Researcher: The target is a DUF306 domain-containing protein from Gilvibacter: MLSCNGSKQSATNGKAKADMELNGNYKIVSMNGEDLSSEGMELTFDASGNSVNGTSGCNKIFGNFSQNGSSMSIEALGSTKMFCEGRMELEKQFMQGLGAVNGVAVSDDGKINLVNADTVLMQLEKIEE

The starting minibinder is: MKIKRVIEDGEDKYSIYVSLESMELAYKRAKEKGLDTKLIQNMRGATKEALDDGPVDIIITKEAFEKILDFIKILEETDKELN

Folding the sequences together gives this model.
């Protein structure tokens, strides 16, 4: 007997794809391979309204998103333009990454990968309340 | 209010420097005229959250800017009334 993960993912093997809807609050744990879990970067997805809002830890960001299964895109991106001492490159990378996303996947450890094709642009972790 | 076209990392964008007061009234007027306010609501929210320092500079893509030209006209008219 496999210690079957008798847990949620066992939604009998492979049903996890059908549950990959971005909705709610997420924190950015990494971007382009860099650990950013302490930087205060967050995204909130409203799936019913097709909108995303968040913070880079400095500026507020916003956009519209659409998702169809593992495909997604973020459009109409915008942000406030505050001077972010020591963080201008991070801000640039954040906005560029969001604009380049075309897919979403769940990694083996349960985190969410926002990707462009096979390249992981950033990794998110859902904020549970 | 000041609107500038900018190029950031090879991409056309628009910078909109606007007060919360102008944004809020223009948003209300856009709703009364039946405009699609989804993107506008995002801009309003960002302006409101940055209120501590007066007017806010908001950057959006050229694509987004082109979707809200009717709102931009309302915002310009509203800002002139308030200033």
């Amino acid at each position: 007997m496999l210690s079957c993960n008798g847990s949620k993912q066992s939604a009998t093997n492979g049903k996890a794809k059908a549950d990959m809807e971005l909705n709610g609050n997420y924190k950015i744990v990494s971007m382009n391979g860099e650990d950013l879990s302490s930087e205060g970067m967050e995204l909130t997805f409203d799936a019913s309204g097709n909108s995303v809002n968040g913070t880079s830890g400095c500026n507020k960001i916003f956009g519209n998103f659409s998702q169809n299964g593992s495909s997604m895109s973020i459009e109409a991106l915008g942000s406030t333009k505050m001077f972010c001492e020591g963080r201008m490159e991070l801000e640039k990378q954040f906005m560029q990454g969001l604009g380049a996303v075309n897919g979403v996947a769940v990694s083996d450890d349960g985190k969410i990968n926002l990707v462009n094709a096979d390249t992981v642009l950033m990794q998110l972790e859902k904020i549970e309340e | 209010m000041k609107i500038k076209r900018v190029i950031e990392d090879g991409e056309d964008k628009y910078s909109i420097y606007v007060s919360l007061e102008s944004m809020e009234l223009a948003y209300k007027r856009a709703k009364e005229k039946g405009l699609d306010t989804k993107l506008i609501q995002n801009m309003r929210g960002a302006t409101k959250e940055a209120l501590d320092d007066g007017p806010v500079d908001i950057i959006i893509t050229k694509e987004a800017f082109e979707k809200i030209l009717d709102f931009i006209k309302i915002l310009e008219e509203t800002d002139k009334e308030l200033n």

Modeller: All structures and outcomes here are computed predictions, not measurements, and real binding may differ.

Researcher: The first round makes D57E and I59V in the binder's third strand. The old residues pair backbones with target K81 and S79, respectively, and both lean on K81. Is that a predicted gain, loss or neutral for binding?

Modeller: A gain, so this becomes the incumbent. Those contacts persist, and binder A50 now meets target M82. The strand may settle better, though neither swap can be credited alone.

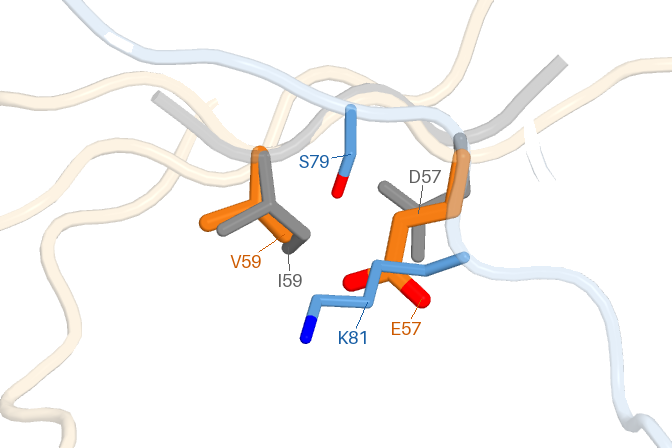
D57E and I59V beside target S79 and K81, with old side chains gray, new ones orange and target residues blue. Here and below, any dashes link polar atoms that lie close in one sampled model; the text follows the consensus of the predictions, so the two can differ.

Researcher: Next come I60N and E63R. Binder I60, in that strand, rests against target F62 and G78. E63, in the third helix, touches target A76 and sits near the like-charged E75. Do the swaps raise, lower or preserve binding?

Modeller: They lower predicted binding sharply. R63 forms a salt bridge with target E75, but N60 only grazes its neighbours. Losing hydrophobic cover on target F62 probably outweighs the improved charge pairing.

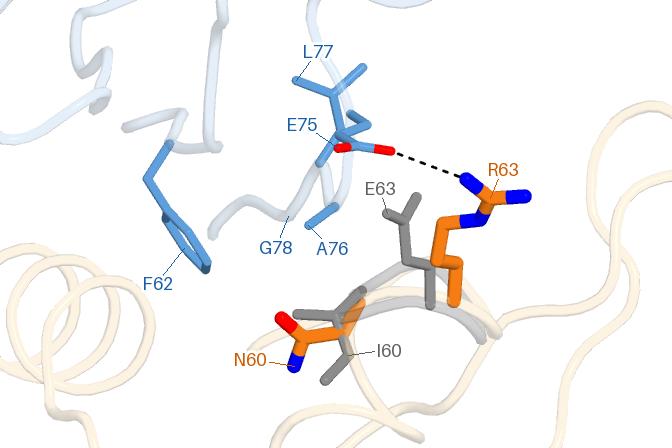
I60N and E63R with target F62, E75, A76 and G78.

Researcher: Is binding worse or better with D12E and E63L? D12, in the second strand, has no steady target contact, while E63 hydrogen-bonds to the backbone of target A76, beside E75.

Modeller: Better, by prediction, and both swaps join the incumbent. E12 stays out of contact, while L63 lies against target E75 and A76. Replacing charge repulsion with nonpolar packing plausibly helps, though that swap is not isolated.

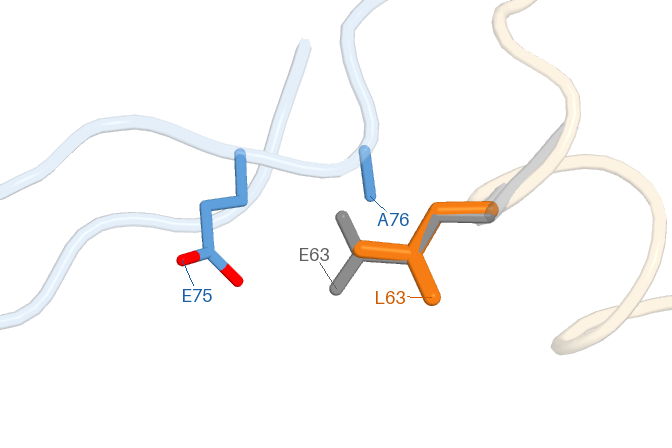
E63L beside target E75 and A76.

Researcher: D36N changes a loop residue with no lasting target contact, and E57D shortens the strand residue paired with target K81. How would you describe their impact on binding?

Modeller: Negligible, the prediction suggests, so the incumbent stays. N36 finds no partner, and D57 keeps both the packing and the backbone hydrogen bond. Either acid seems to serve here.

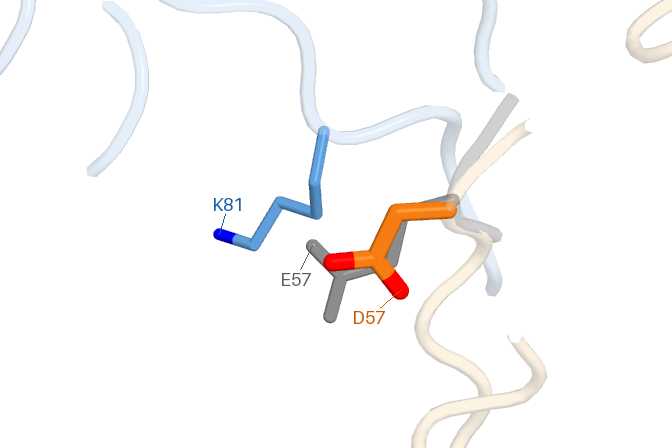
E57D next to target K81.

Researcher: Now A50V and V59Y. Loop residue A50 touches target T80 and M82, and V59 contacts target S79 and K81. Is this a worse binder than the incumbent?

Modeller: No, it is predicted to bind about the same, and is not kept. V50 only brushes its partners, Y59 retains its own, and binder I58 shifts from target F62 to S79 and T80. Position 59 may tolerate a ring because its hydrogen bond uses the backbone.

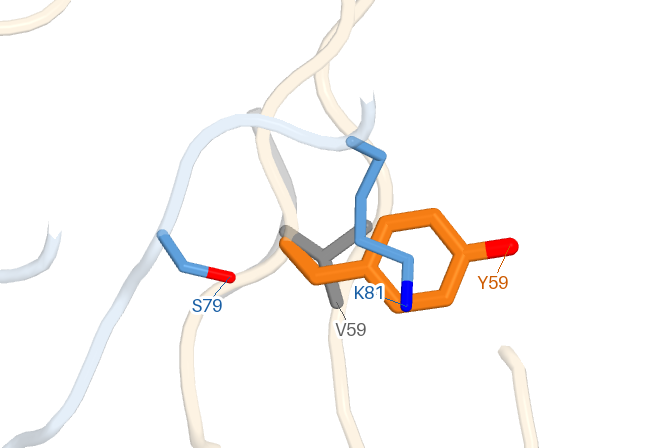
V59Y with target S79 and K81.

Researcher: In the second helix, N42 touches target F62, and E49 forms a salt bridge with target K60. Would you label N42M with E49R a gain, a loss or neutral?

Modeller: Neutral for predicted binding, so neither is adopted. M42 spreads across target S51, N53, F62 and G63, while R49 puts a positive charge beside target K60. Extra packing may offset the repulsion.

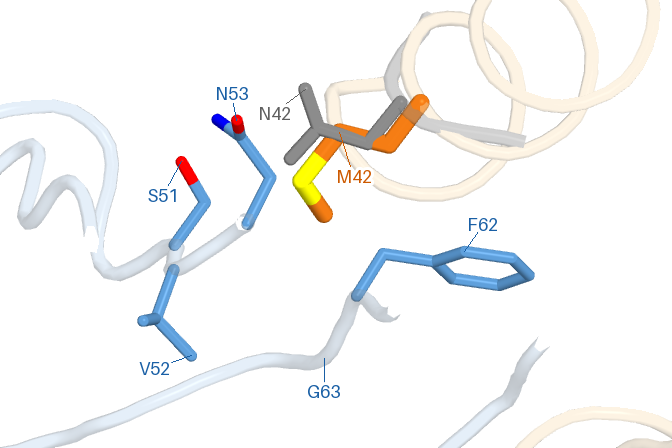
N42M among target S51, N53, F62 and G63.

Researcher: This round pairs A46D with V59M. A46, in the second helix, sits against target F62, and V59 lies along target S79 and K81. Is binding raised, lowered or preserved?

Modeller: Greatly lowered, in the prediction. M59 keeps the same contacts, but binder D46 leaves target F62 and hardly reaches K60. A charged group probably fits poorly where a methyl met an aromatic ring.

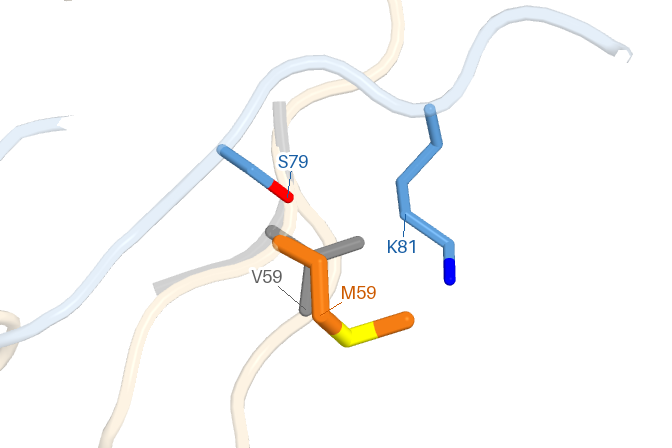
V59M alongside target S79 and K81.

Researcher: Is binding worse or better with A50L and A64H? A50 rests on target T80 and M82, and A64, in the third helix, on target A76.

Modeller: Much worse, as modelled. Both keep their partners, and H64 adds a hydrogen bond to the backbone of A76. However, binder K38 loses its salt bridge to target D46, and binder L39 leaves target F62. The added bulk may displace the second helix.

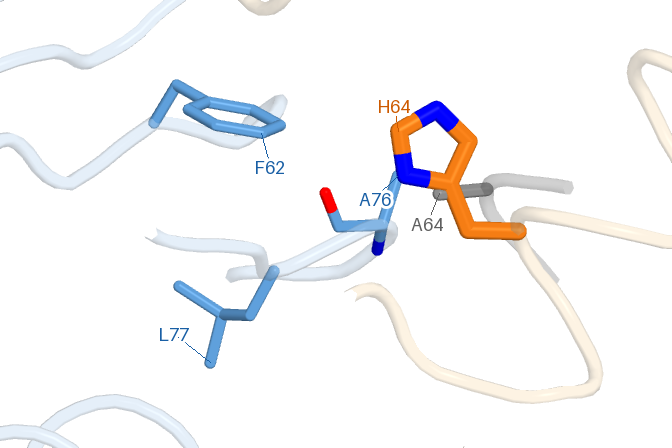
A64H near target F62, A76 and L77.

Researcher: What is the impact of P55F, E57D and V59I? Loop residue P55 has no steady target contact, while E57 and V59 pair with target K81 and S79.

Modeller: Negligible for predicted binding, and the incumbent stands. F55 gains no partner, and D57 and I59 preserve the backbone pairing, which may explain the tolerance despite some shifted contacts elsewhere.

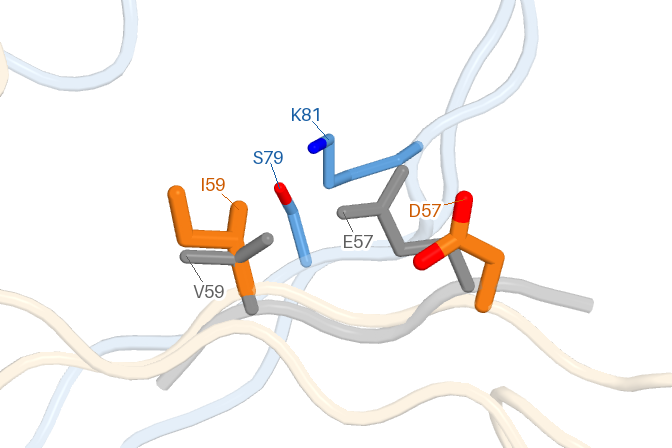
V59I and E57D with target S79 and K81.

Researcher: Take L39M and E49I, both in the second helix. L39 touches target F62 and G63, and E49 pairs its charge with target K60. Does this bind worse than the incumbent?

Modeller: Yes, it is predicted to bind far worse. M39 moves to target A76, and I49 touches target K60, T80 and M82 without a salt bridge. The new contacts apparently cannot replace the lost ones.

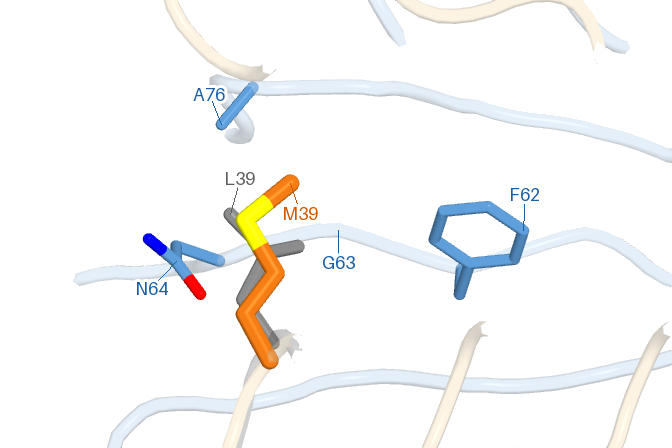
L39M with target F62, G63, N64 and A76.

Researcher: Gain, loss or neutral for N42W with L63N? Binder N42 lies against target F62, and L63 against target E75 and A76.

Modeller: A large predicted loss. W42 touches target N53 and F62, while N63 trades its packing for a hydrogen bond to the backbone of target A76. Binder K38 also loses its salt bridge. Crowding at 42 and lost nonpolar contact at 63 could both contribute.

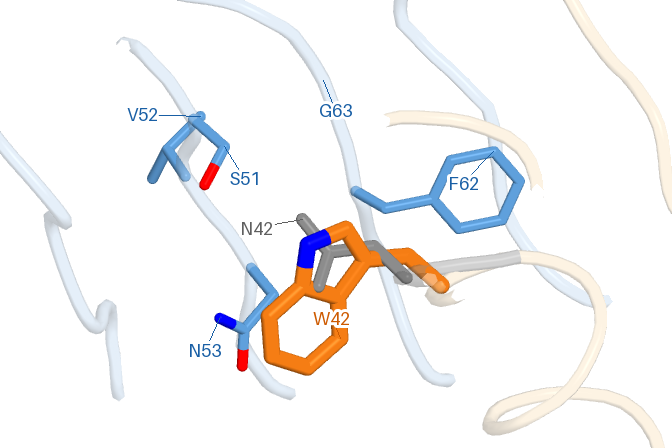
N42W amid target S51, N53 and F62.

Researcher: Next are E8K, L39V and E57R. E8, in the first strand, forms a salt bridge with target K81, which E57 also touches. L39 meets target F62 and G63. Do these raise, lower or preserve binding?

Modeller: They lower computed binding steeply. K8 loses the bridge and V39 falls short of target F62, though R57 keeps the backbone pairing. Positive charges probably suit target K81 poorly, and the shorter valine may add to the cost.

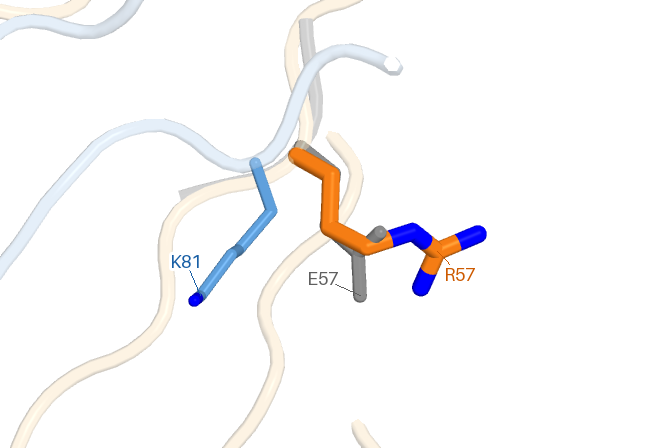
E57R beside target K81.

Researcher: Is binding worse or better with E8P, E57I and A64L? Both glutamates contact target K81, and A64 touches target A76.

Modeller: Far worse, by prediction. P8 gives up the salt bridge, while I57 stays paired. L64 reaches target F62 as binder L39 loses it. Proline may disturb the first strand, and leucine may crowd the interface.

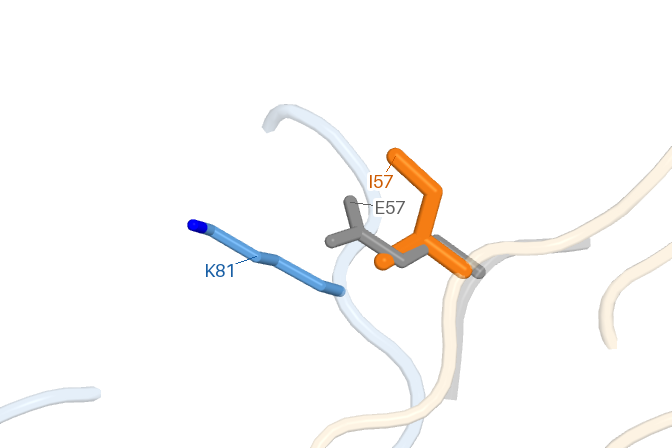
E57I next to target K81.

Researcher: How would you describe the impact of N42F and V59T? N42 touches target F62, and V59 meets target S79 and K81.

Modeller: Negative for predicted binding. T59 holds its contacts, and F42 covers target S51, V52, N53 and F62, but binder L39 and A46 both lose F62. The new ring may gain its place at its neighbours' expense.

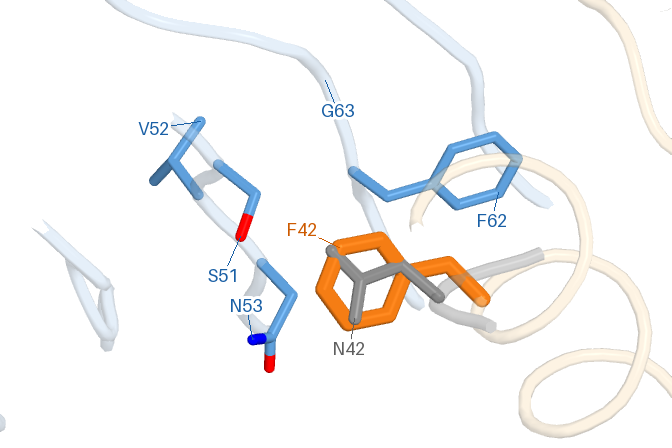
N42F with target S51, V52, N53 and F62.

Researcher: Consider S22V, D36N and V59I. Neither S22, in the first helix, nor loop residue D36 steadily touches the target, while V59 contacts target S79 and K81. Is this a worse binder than the incumbent?

Modeller: No, it is predicted to bind better, and all three carry forward. V22 and N36 remain out of contact, and I59 has the same partners as valine. The contacts do not explain the gain.

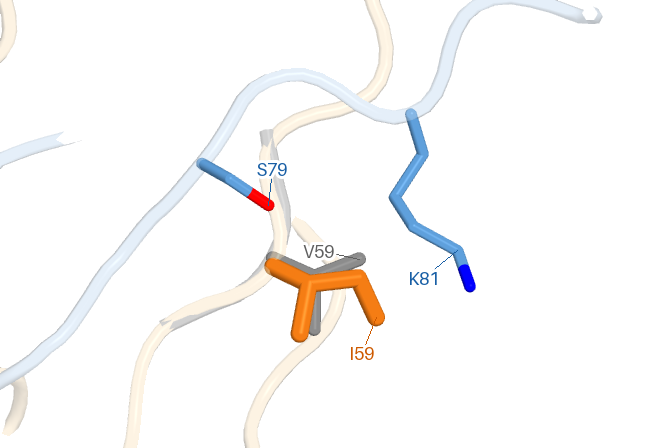
V59I beside target S79 and K81.

Researcher: Would you label I58N with A64N a gain, a loss or neutral? I58, in the third strand, rests on target F62, and A64 on target A76.

Modeller: A large loss in predicted binding. Binder N58 moves to target T80, and binder N64 has no stable partner. Binder L39 also leaves target F62. Polar amides seem ill suited to this nonpolar patch.

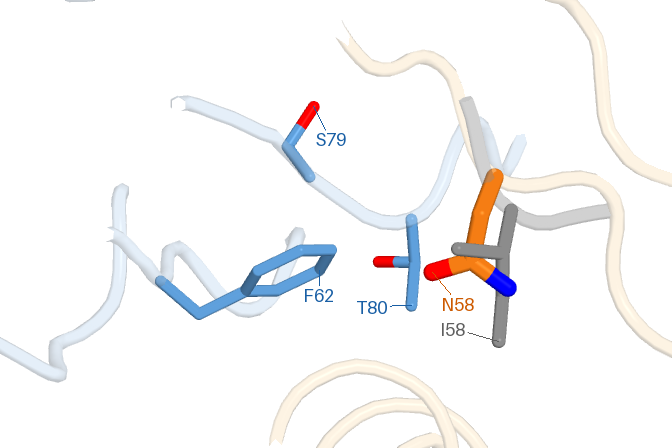
I58N with target F62, S79 and T80.

Researcher: Which design is best overall?

Modeller: The incumbent carrying D12E, S22V, D36N, D57E and E63L, with position 59 back to isoleucine. It is predicted to bind far better than the start, with a confidently modelled interface: MKIKRVIEDGEEKYSIYVSLEVMELAYKRAKEKGLNTKLIQNMRGATKEALDDGPVEIIITKLAFEKILDFIKILEETDKELN

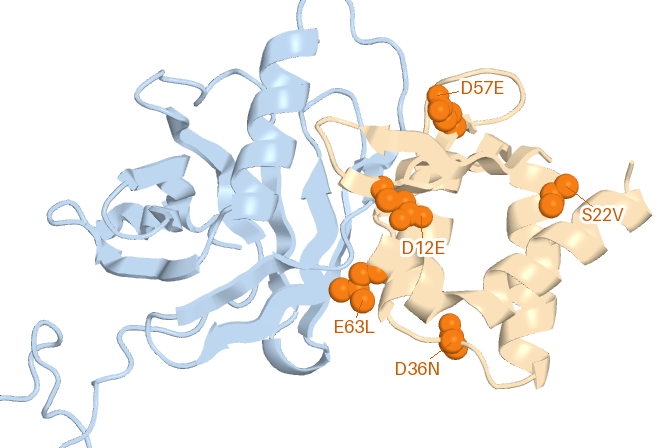
The final complex, with the target pale blue, the binder pale orange and side chains that differ from the start as orange spheres.

Researcher: What does this target want from a binder?

Modeller: The predictions favor nonpolar cover for target F62, supplied by binder L39, M43, A46, I58 and I60, beside a strand whose residues 57, 59 and 61 pair backbones with target K81, S79 and L77. Position 59 appears to accept varied side chains. Near target E75 and A76, they favor leucine at 63 and a small alanine at 64. Complementary charges complete the interface: binder E8, K38 and E49 pair with target K81, D46 and K60.

Because the swaps come in groups, individual blame is inferred. Still, the predictions argue against polar residues at binder 46, 58 and 60, large rings at 42, larger residues at 64, replacing L39, and positive charges near target K81. Extra contacts seem to help little when they displace existing ones.